# A nanobody against an HPt domain, swap by swap

Let's begin with a histidine, the residue that gives this target its name. We are looking at a histidine-containing phosphotransfer (HPt) domain-containing protein from Lachnospiraceae, and our binder is a nanobody of 126 residues. Every structure here is a prediction, and every verdict on binding is computed from those models rather than measured.

Here is the target sequence, which may be one domain of the protein: MSELLDKCKAYGADVTGAMERFMDDEELYEMCLEQFADDPGFAGLEKAVGEKQYKEAFEHAHALKGVAGNLGLTPLFEAVCELVEPLRAEDYSNIDAEYARIEEERERLNKLIGR

And here is the starting nanobody: QVQLVESGGGLVQAGDSLRLSCAASGRIYSHLNPGWFRQALGKEREFVAVIISSDGSTYYTDSVKGRFTISRDNAKNTVYLQMNSLKPEDTAVYYCARFFNLGDDGPFEYIIVLYWGQGTQVTVSS

Co-folded model of the target and the binder:
């Protein structure tokens, strides 16, 4: 088990559950994790929220949720869910606070992968 | 290190055909799906075609079905995109890619692209 995978487990990621999708290929999982940290959906979400383009924000957040869930990144997945559901319901009353939670978890992901 | 190099782009007239090639160097994980994406000026990069590595099945975006065919030659480590009946709307930079599909249903539910080529321009004039 690599040092990165041990850090992911300590972070709260469900690495064991995610490994089934990666056919137990730890190197593949690590590569996918690093590429996800650079997913343009994060910048797209930031821009859409800042410009109050909430339909576009929903599309970015929904995609990020699916990838985070499949990677087993439970803390980030939960933060994204907390934004996705208000956006789906067109309830924009607390979007900035909900988005801020995602940025916090993104920062934790970046530290986790050595950024 | 994996490098993907596209070739075969160019300027053609509507109705013409082109064949794009994507040669890979280096080791490619057997689980990655070879595919093609394209990006028109001022638009987001979009999916065009994929071969599912596990069973060889192919999928296409709706706008190219029946006109484009993805194929591969494993001996040459090369993936192709045959583009027939080209339209001005097909004008874009075409990128070959190797990506991993995370979703349970379909090749595009959730994806991570691990390798991109540098792109080849296809321009279709009316």
């Amino acid at each position: 088990m690599s040092e990165l995978l041990d850090k992911c487990k300590a972070y709260g990621a469900d690495v064991t559950g995610a490994m089934e999708r990666f056919m137990d290929d730890e190197e593949l999982y690590e590569m996918c994790l690093e590429q996800f940290a650079d997913d343009p959906g994060f910048a797209g979400l930031e821009k859409a929220v800042g410009e109050k383009q909430y339909k576009e924000a929903f599309e970015h957040a929904h995609a990020l949720k699916g990838v985070a869930g499949n990677l087993g990144l439970t803390p980030l997945f939960e933060a994204v869910c907390e934004l996705v559901e208000p956006l789906r319901a067109e309830d924009y009353s607390n979007i900035d606070a909900e988005y801020a939670r995602i940025e916090e978890e993104r920062e934790r992901l970046n530290k986790l992968i050595g950024r | 290190q994996v490098q993907l190099v596209e070739s075969g782009g160019g300027l053609v007239q509507a109705g013409d055909s082109l064949r794009l090639s994507c040669a890979a160097s280096g080791r490619i994980y057997s689980h990655l799906n070879p595919g093609w994406f394209r990006q028109a000026l001022g638009k987001e990069r979009e999916f065009v075609a994929v071969i599912i590595s596990s069973d060889g099945s192919t999928y296409y975006t709706d706008s190219v079905k029946g006109r484009f065919t993805i194929s591969r030659d494993n001996a040459k480590n090369t993936v192709y995109l045959q583009m027939n009946s080209l339209k001005p709307e097909d004008t874009a930079v075409y990128y070959c890619a190797r990506f991993f599909n995370l979703g349970d249903d379909g090749p595009f539910e959730y994806i991570i692209v691990l390798y991109w080529g540098q792109g080849t321009q296809v321009t279709v004039s009316s």

Numbering runs sequentially along each chain, with no antibody scheme. The site includes the target's H62 and is mostly helical, with M23 and D25 in a loop. The nanobody reaches it through CDR1 and CDR3. A script picks the swaps, always in the binder, and each mutant is built from the best design so far and compared with it.

## F100M

We go first to CDR3, where F100 lies against the target's F22, M23, L28 and C32. It becomes methionine.

The modelled interaction is essentially unchanged, so we keep the starting design. M100 still reaches F22, L28 and C32, though not M23, and the binder's L102 trades the target's V67 for L71. A flexible hydrophobic chain can apparently stand in for the ring.

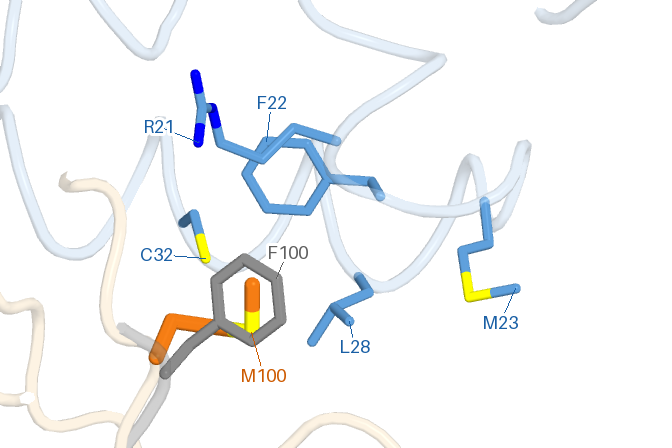
F100M beside the target's R21, F22, M23, L28 and C32, with the old side chain gray, the new one orange and target residues blue. Only one of the repeated predictions is pictured each time, with dashes for its possible hydrogen bonds; the discussion ignores those that don't recur across predictions.

## L32I + F100A

Now the same phenylalanine shrinks to alanine, while L32 in CDR1, which only grazes the target's L28, becomes isoleucine.

The calculation strongly disfavors the pair. It cannot place the nanobody reliably, so we have no new contacts to read. Alanine may leave the hydrophobic patch uncovered, but we cannot separate that from the swap at 32.

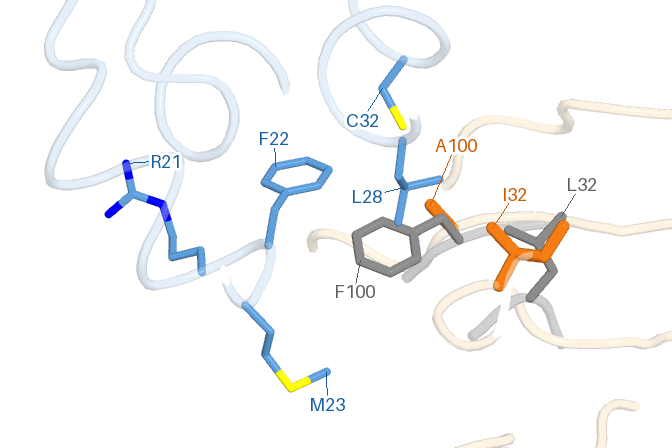
F100A and L32I, shown with the target's R21, F22, M23, L28 and C32.

## F100L + Y110L

Here two CDR3 rings become leucines: F100, on its hydrophobic patch, and Y110, which rests against the target's G66 and V67.

This is expected to hurt badly, and no dependable binding geometry emerges. Both positions stay hydrophobic, so shape may be the trouble, at either one or both.

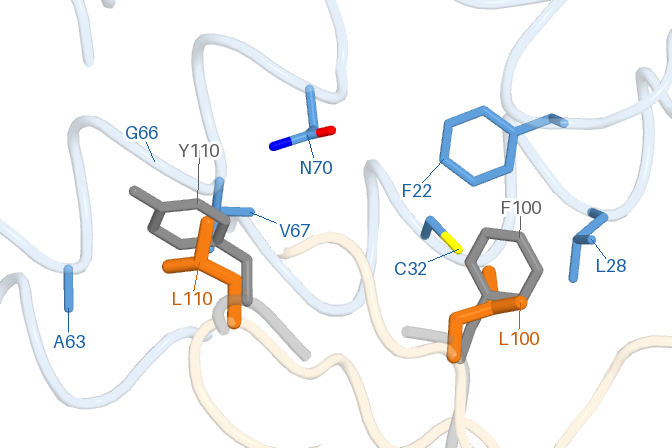
F100L and Y110L among the target's F22, L28, C32, G66, V67 and N70.

## V113I + L114Y + Y115W

Three neighbors at the end of CDR3 all grow. V113 just brushes the target's Q35, L114 contacts M31, C32 and Q35, and Y115 leans on M31.

The modelled interaction gets much weaker, and the placement is uncertain. Perhaps so much added bulk cannot fit against the helix, though no single swap can be blamed.

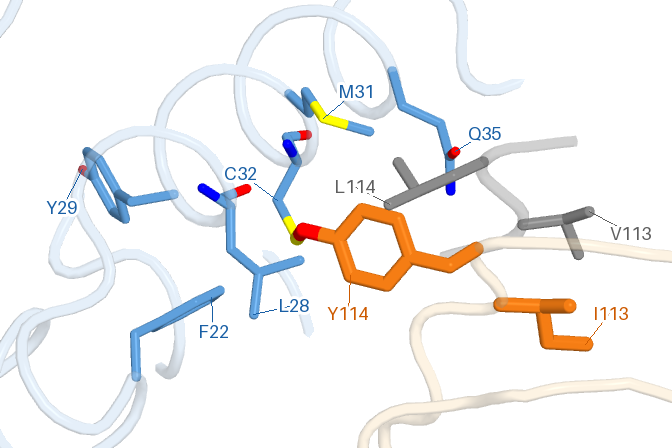
L114Y and V113I near the target's F22, L28, M31, C32 and Q35.

## Y110L + V113S

Leucine again replaces Y110 over the target's G66 and V67. This time its partner is serine at 113, where valine hardly reaches Q35.

Again the calculation is heavily against the mutant and settles on no trustworthy complex. Two such results cast suspicion on leucine at 110, but it has not been tested alone, and losing the valine could unsettle the loop.

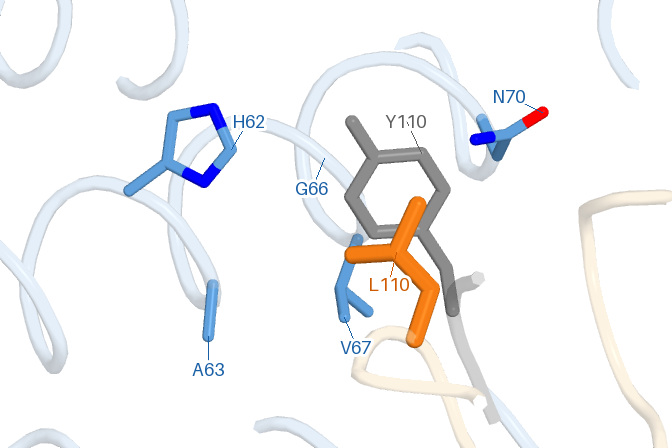
Y110L facing the target's H62, A63, G66, V67 and N70.

## L102Y

L102 in CDR3 nestles against the target's F22, V67 and N70, and its backbone hydrogen-bonds to R21. What happens with tyrosine there?

The modelled interaction gets weaker, and the binder's position becomes doubtful. This swap stands alone, so we can assign the effect. My inference is that the spot suits leucine's size and shape better than a long, polar-tipped ring.

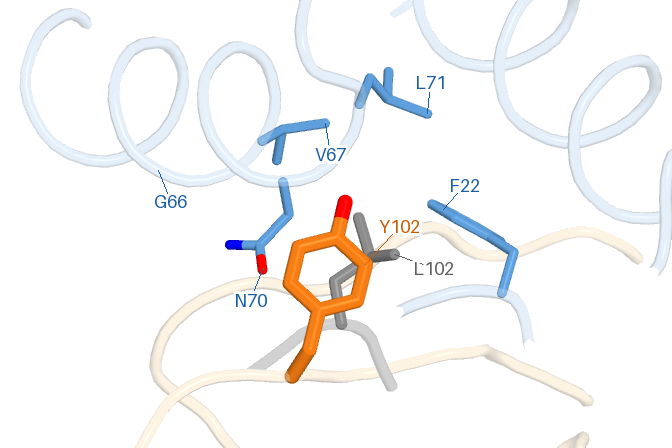
L102Y amid the target's F22, G66, V67, N70 and L71.

## Y110R + Y115L

Next, Y110 over the target's G66 and V67 becomes arginine, and Y115 beside M31 becomes leucine.

We get a mutant that is sharply disfavored by the calculation, with no reliable model of the contact. Glycine and valine offer a charge no partner, which could explain it, although the swap at 115 may contribute.

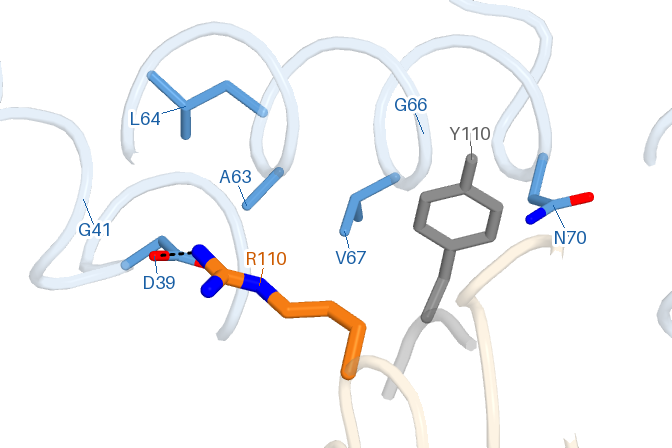
Y110R with the target's D39, A63, G66, V67 and N70.

## F100M + D104W

Methionine returns to the F100 patch. Alongside it, tryptophan replaces D104, a CDR3 residue that forms a salt bridge with the target's R21.

The combination is expected to hurt, and its docking is uncertain. Since F100M alone made little difference, suspicion falls on D104W. Tryptophan cannot make the salt bridge, and its bulk may disturb the loop; we cannot tell which matters.

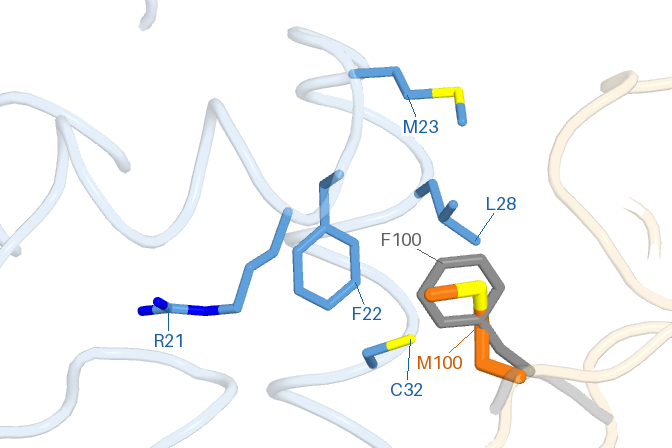
F100M against the target's R21, F22, M23, L28 and C32.

## H31R + G103D + Y110I

This mutant alters both loops. H31 in CDR1 touches the target's M23, G103 in CDR3 has no lasting contact, and Y110 covers G66 and V67.

The calculation favors it, and it becomes the best design so far. R31 keeps M23, adds the target's D25 and L28, and forms a salt bridge with D25. Arginine suits such a spot, with a hydrocarbon stem for the nonpolar residues and a charged tip for the aspartate. I110 still covers G66 and V67, while D103 finds no regular partner.

The neighbors shift too. The binder's Y29 moves its hydrogen bond from E27 to D25 and gains L28, while L114 loses C32 and Y115 loses M31. The new links to D25 are a plausible reason for the gain, but the three swaps share the credit.

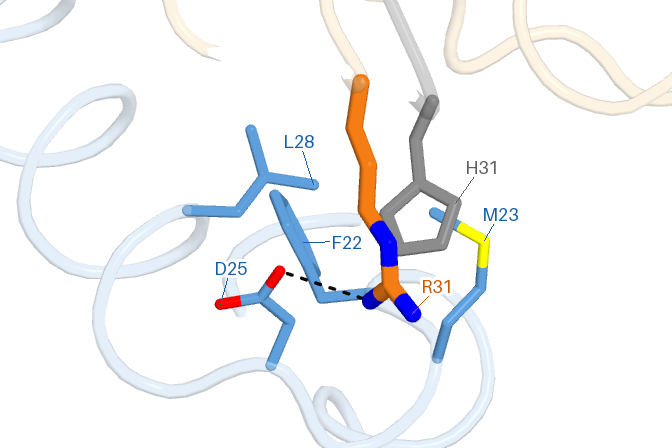
H31R next to the target's F22, M23, D25 and L28.

## R31T + F100V + L114I

On that new background, we swap R31, with its bridge to the target's D25; F100, on F22, M23, L28 and C32; and L114, against M31 and Q35.

The modelled interaction weakens. T31 only skims M23 and L28, the salt bridge is gone, and the binder's Y29 loses its hydrogen bond to D25 and its contact with L28. V100 reaches just L28 and C32. I114 shifts onto L28, M31 and C32, and Y115 regains M31. Losing the hold on D25 seems the likeliest cost, though nothing isolates it.

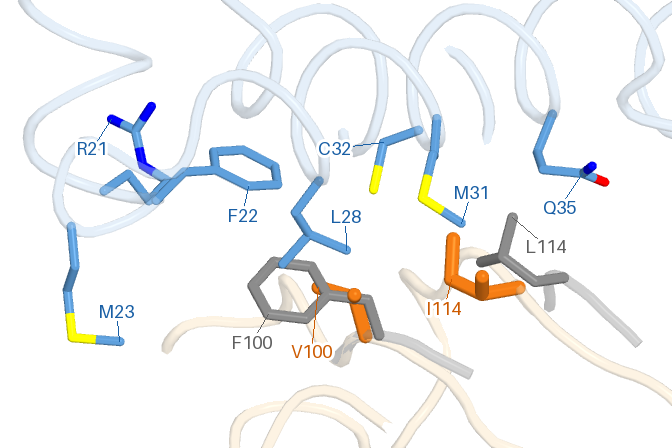
F100V and L114I with the target's F22, M23, L28, M31, C32 and Q35.

## Y29K + R31I + L102E

Now we rearrange charges. Y29 hydrogen-bonds to the target's D25 and also touches E27, L28 and M31. R31 bridges to D25, and L102 sits against F22, V67 and N70.

These swaps are expected to hurt a great deal, and the nanobody has no convincing position. Lysine might have suited the acidic surroundings, but isoleucine cannot form the bridge, and glutamate brings charge to a largely nonpolar spot. Any of the three could contribute.

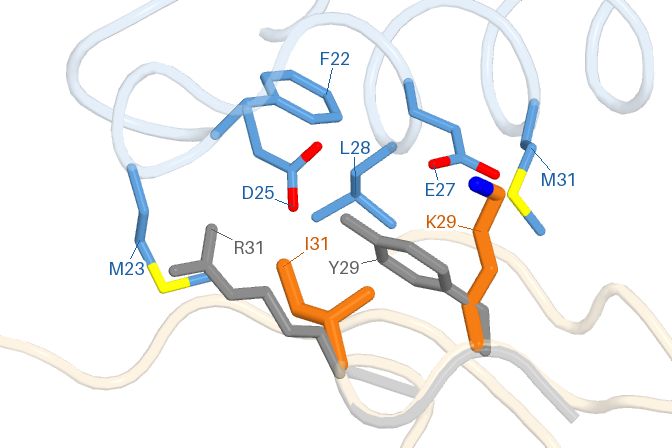
Y29K and R31I laid onto the earlier design's pose, near the target's M23, D25, E27, L28 and M31.

## R31N + L102N

Asparagine now replaces both R31, the partner of the target's D25, and L102, the neighbor of F22, V67 and N70.

By a wide margin, the calculation disfavors this mutant, and it leaves the arrangement unresolved. A short, neutral amide probably supplies neither arginine's reach and charge nor leucine's hydrophobic surface.

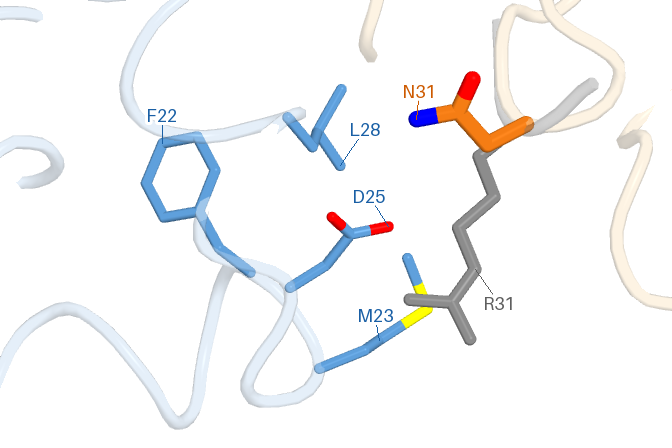
R31N laid onto the earlier design's pose, beside the target's F22, M23, D25 and L28.

## D104G

Let's return to D104. In the best design so far it no longer bridges to the target's R21 and has no consistent contact at all. It becomes glycine.

The modelled interaction gets stronger, and we carry the swap forward. G104 makes no regular contact either, while the binder's R31 loses L28 and its L102 loses V67, so the contacts don't explain the gain. Glycine may let the loop relax, or relieve repulsion with the neighboring D103.

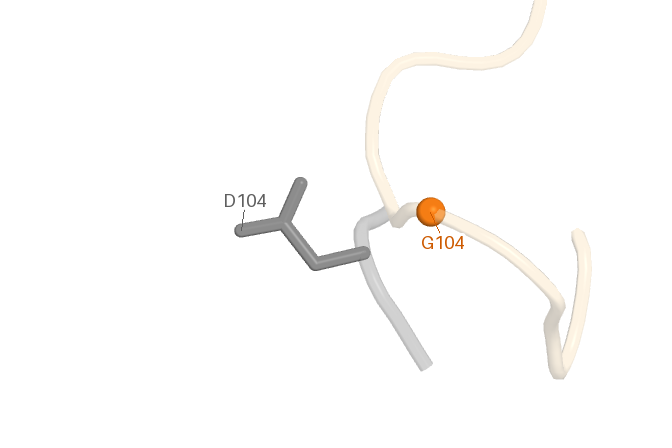
D104G, with no target residue close enough to be drawn.

## Y29H + F100V

Two aromatic residues get smaller. Y29 hydrogen-bonds to the target's D25 and lies along D25, E27, L28 and M31, while F100 covers F22, M23, L28 and C32.

This pair is expected to help, and it becomes the best design so far. H29 keeps the hydrogen bond and still touches E27, L28 and M31. V100 contacts only L28 and C32, and R31 recovers L28. Smaller side chains may let the loops sit more comfortably. Notice that F100V also appeared in a disfavored mutant, one lacking R31, so we cannot credit either swap alone.

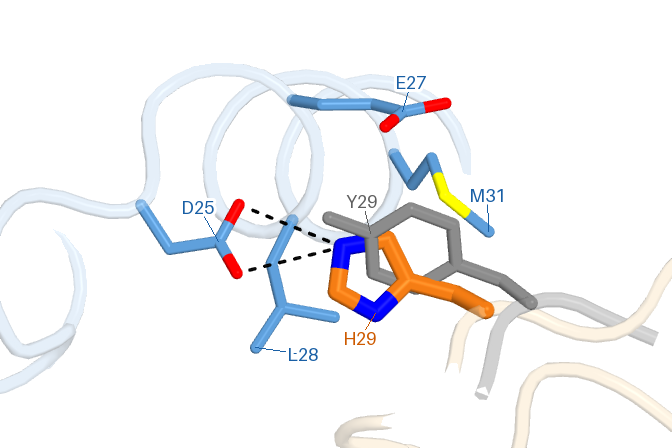
Y29H alongside the target's D25, E27, L28 and M31.

## L32I + L102P

L32, lightly touching the target's L28 and M31, becomes isoleucine. L102, now against F22 and N70, becomes proline.

The modelled interaction is far weaker. I32 rests on L28, P102 keeps F22 and N70, and L114 regains C32. But R31 loses L28, and a backbone hydrogen bond that the binder's D103 had by now formed with N70 disappears. Proline may force the loop out of shape, although L32I has been in a strongly disfavored pair before.

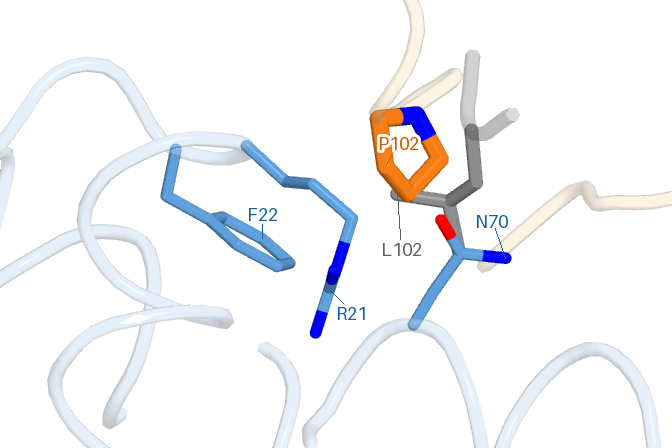
L102P near the target's R21, F22 and N70.

## N101D

N101 in CDR3 has no persistent contact with the target. Aspartate keeps its size and adds a negative charge.

The swap is disfavored by the calculation. D101 also stays out of regular contact, yet the backbone hydrogen bond from D103 to the target's N70 is lost. The effect is probably indirect, perhaps a loop shift caused by two nearby negative charges.

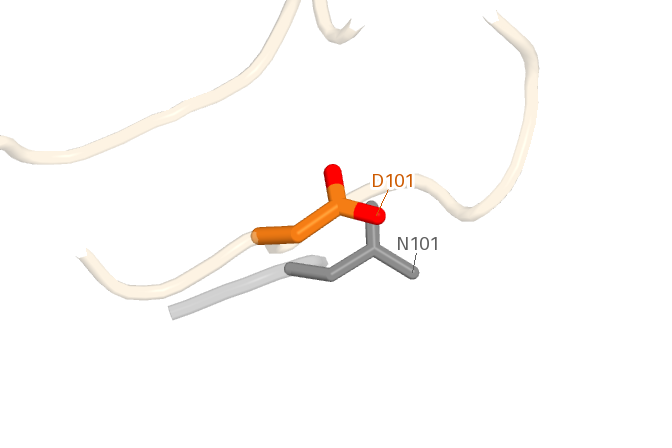
N101D, with no target residue near enough to be drawn.

## Y29H + H31R + F100V + G103D + D104G + Y110I

These are the swaps in the best design overall. The calculation favors it strongly over the start, and its predicted interface is confident.

Here is its sequence: QVQLVESGGGLVQAGDSLRLSCAASGRIHSRLNPGWFRQALGKEREFVAVIISSDGSTYYTDSVKGRFTISRDNAKNTVYLQMNSLKPEDTAVYYCARFVNLDGDGPFEIIIVLYWGQGTQVTVSS

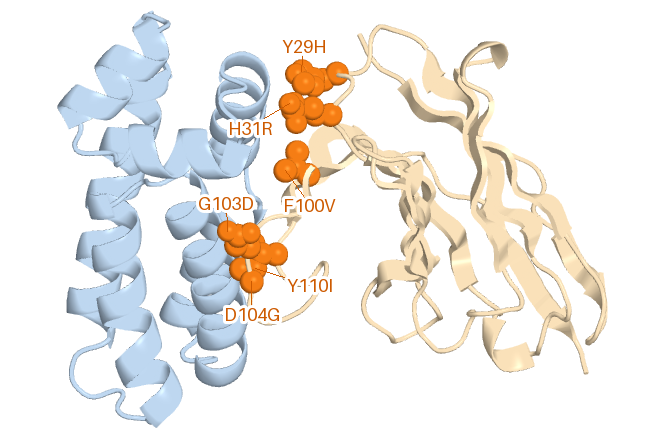
The whole final complex, with the target pale blue, the binder pale orange and side chains that differ from the start as orange spheres.

So what does this target want? In CDR1, the predictions favor engaging the target's D25 twice, through a long, positive arginine at 31 and a hydrogen-bonding ring at 29. Both also cover nonpolar surface around L28.

In CDR3, they favor medium-sized hydrophobic side chains: V100 on the target's L28 and C32, L102 on F22 and N70, I110 on G66 and V67, and L114 on M31 and Q35. I112, never swapped, spans C32, Q35, V67 and L71. They also favor glycine at 104 and a loop that lets the D103 backbone reach N70.

On single-swap evidence, the predictions advise against tyrosine at 102 and aspartate at 101. More tentatively, because these came in combinations, avoid giving up R31, putting polar residues or proline at 102, isoleucine at 32, alanine at 100, tryptophan at 104, leucine or arginine at 110, and extra bulk across 113 to 115.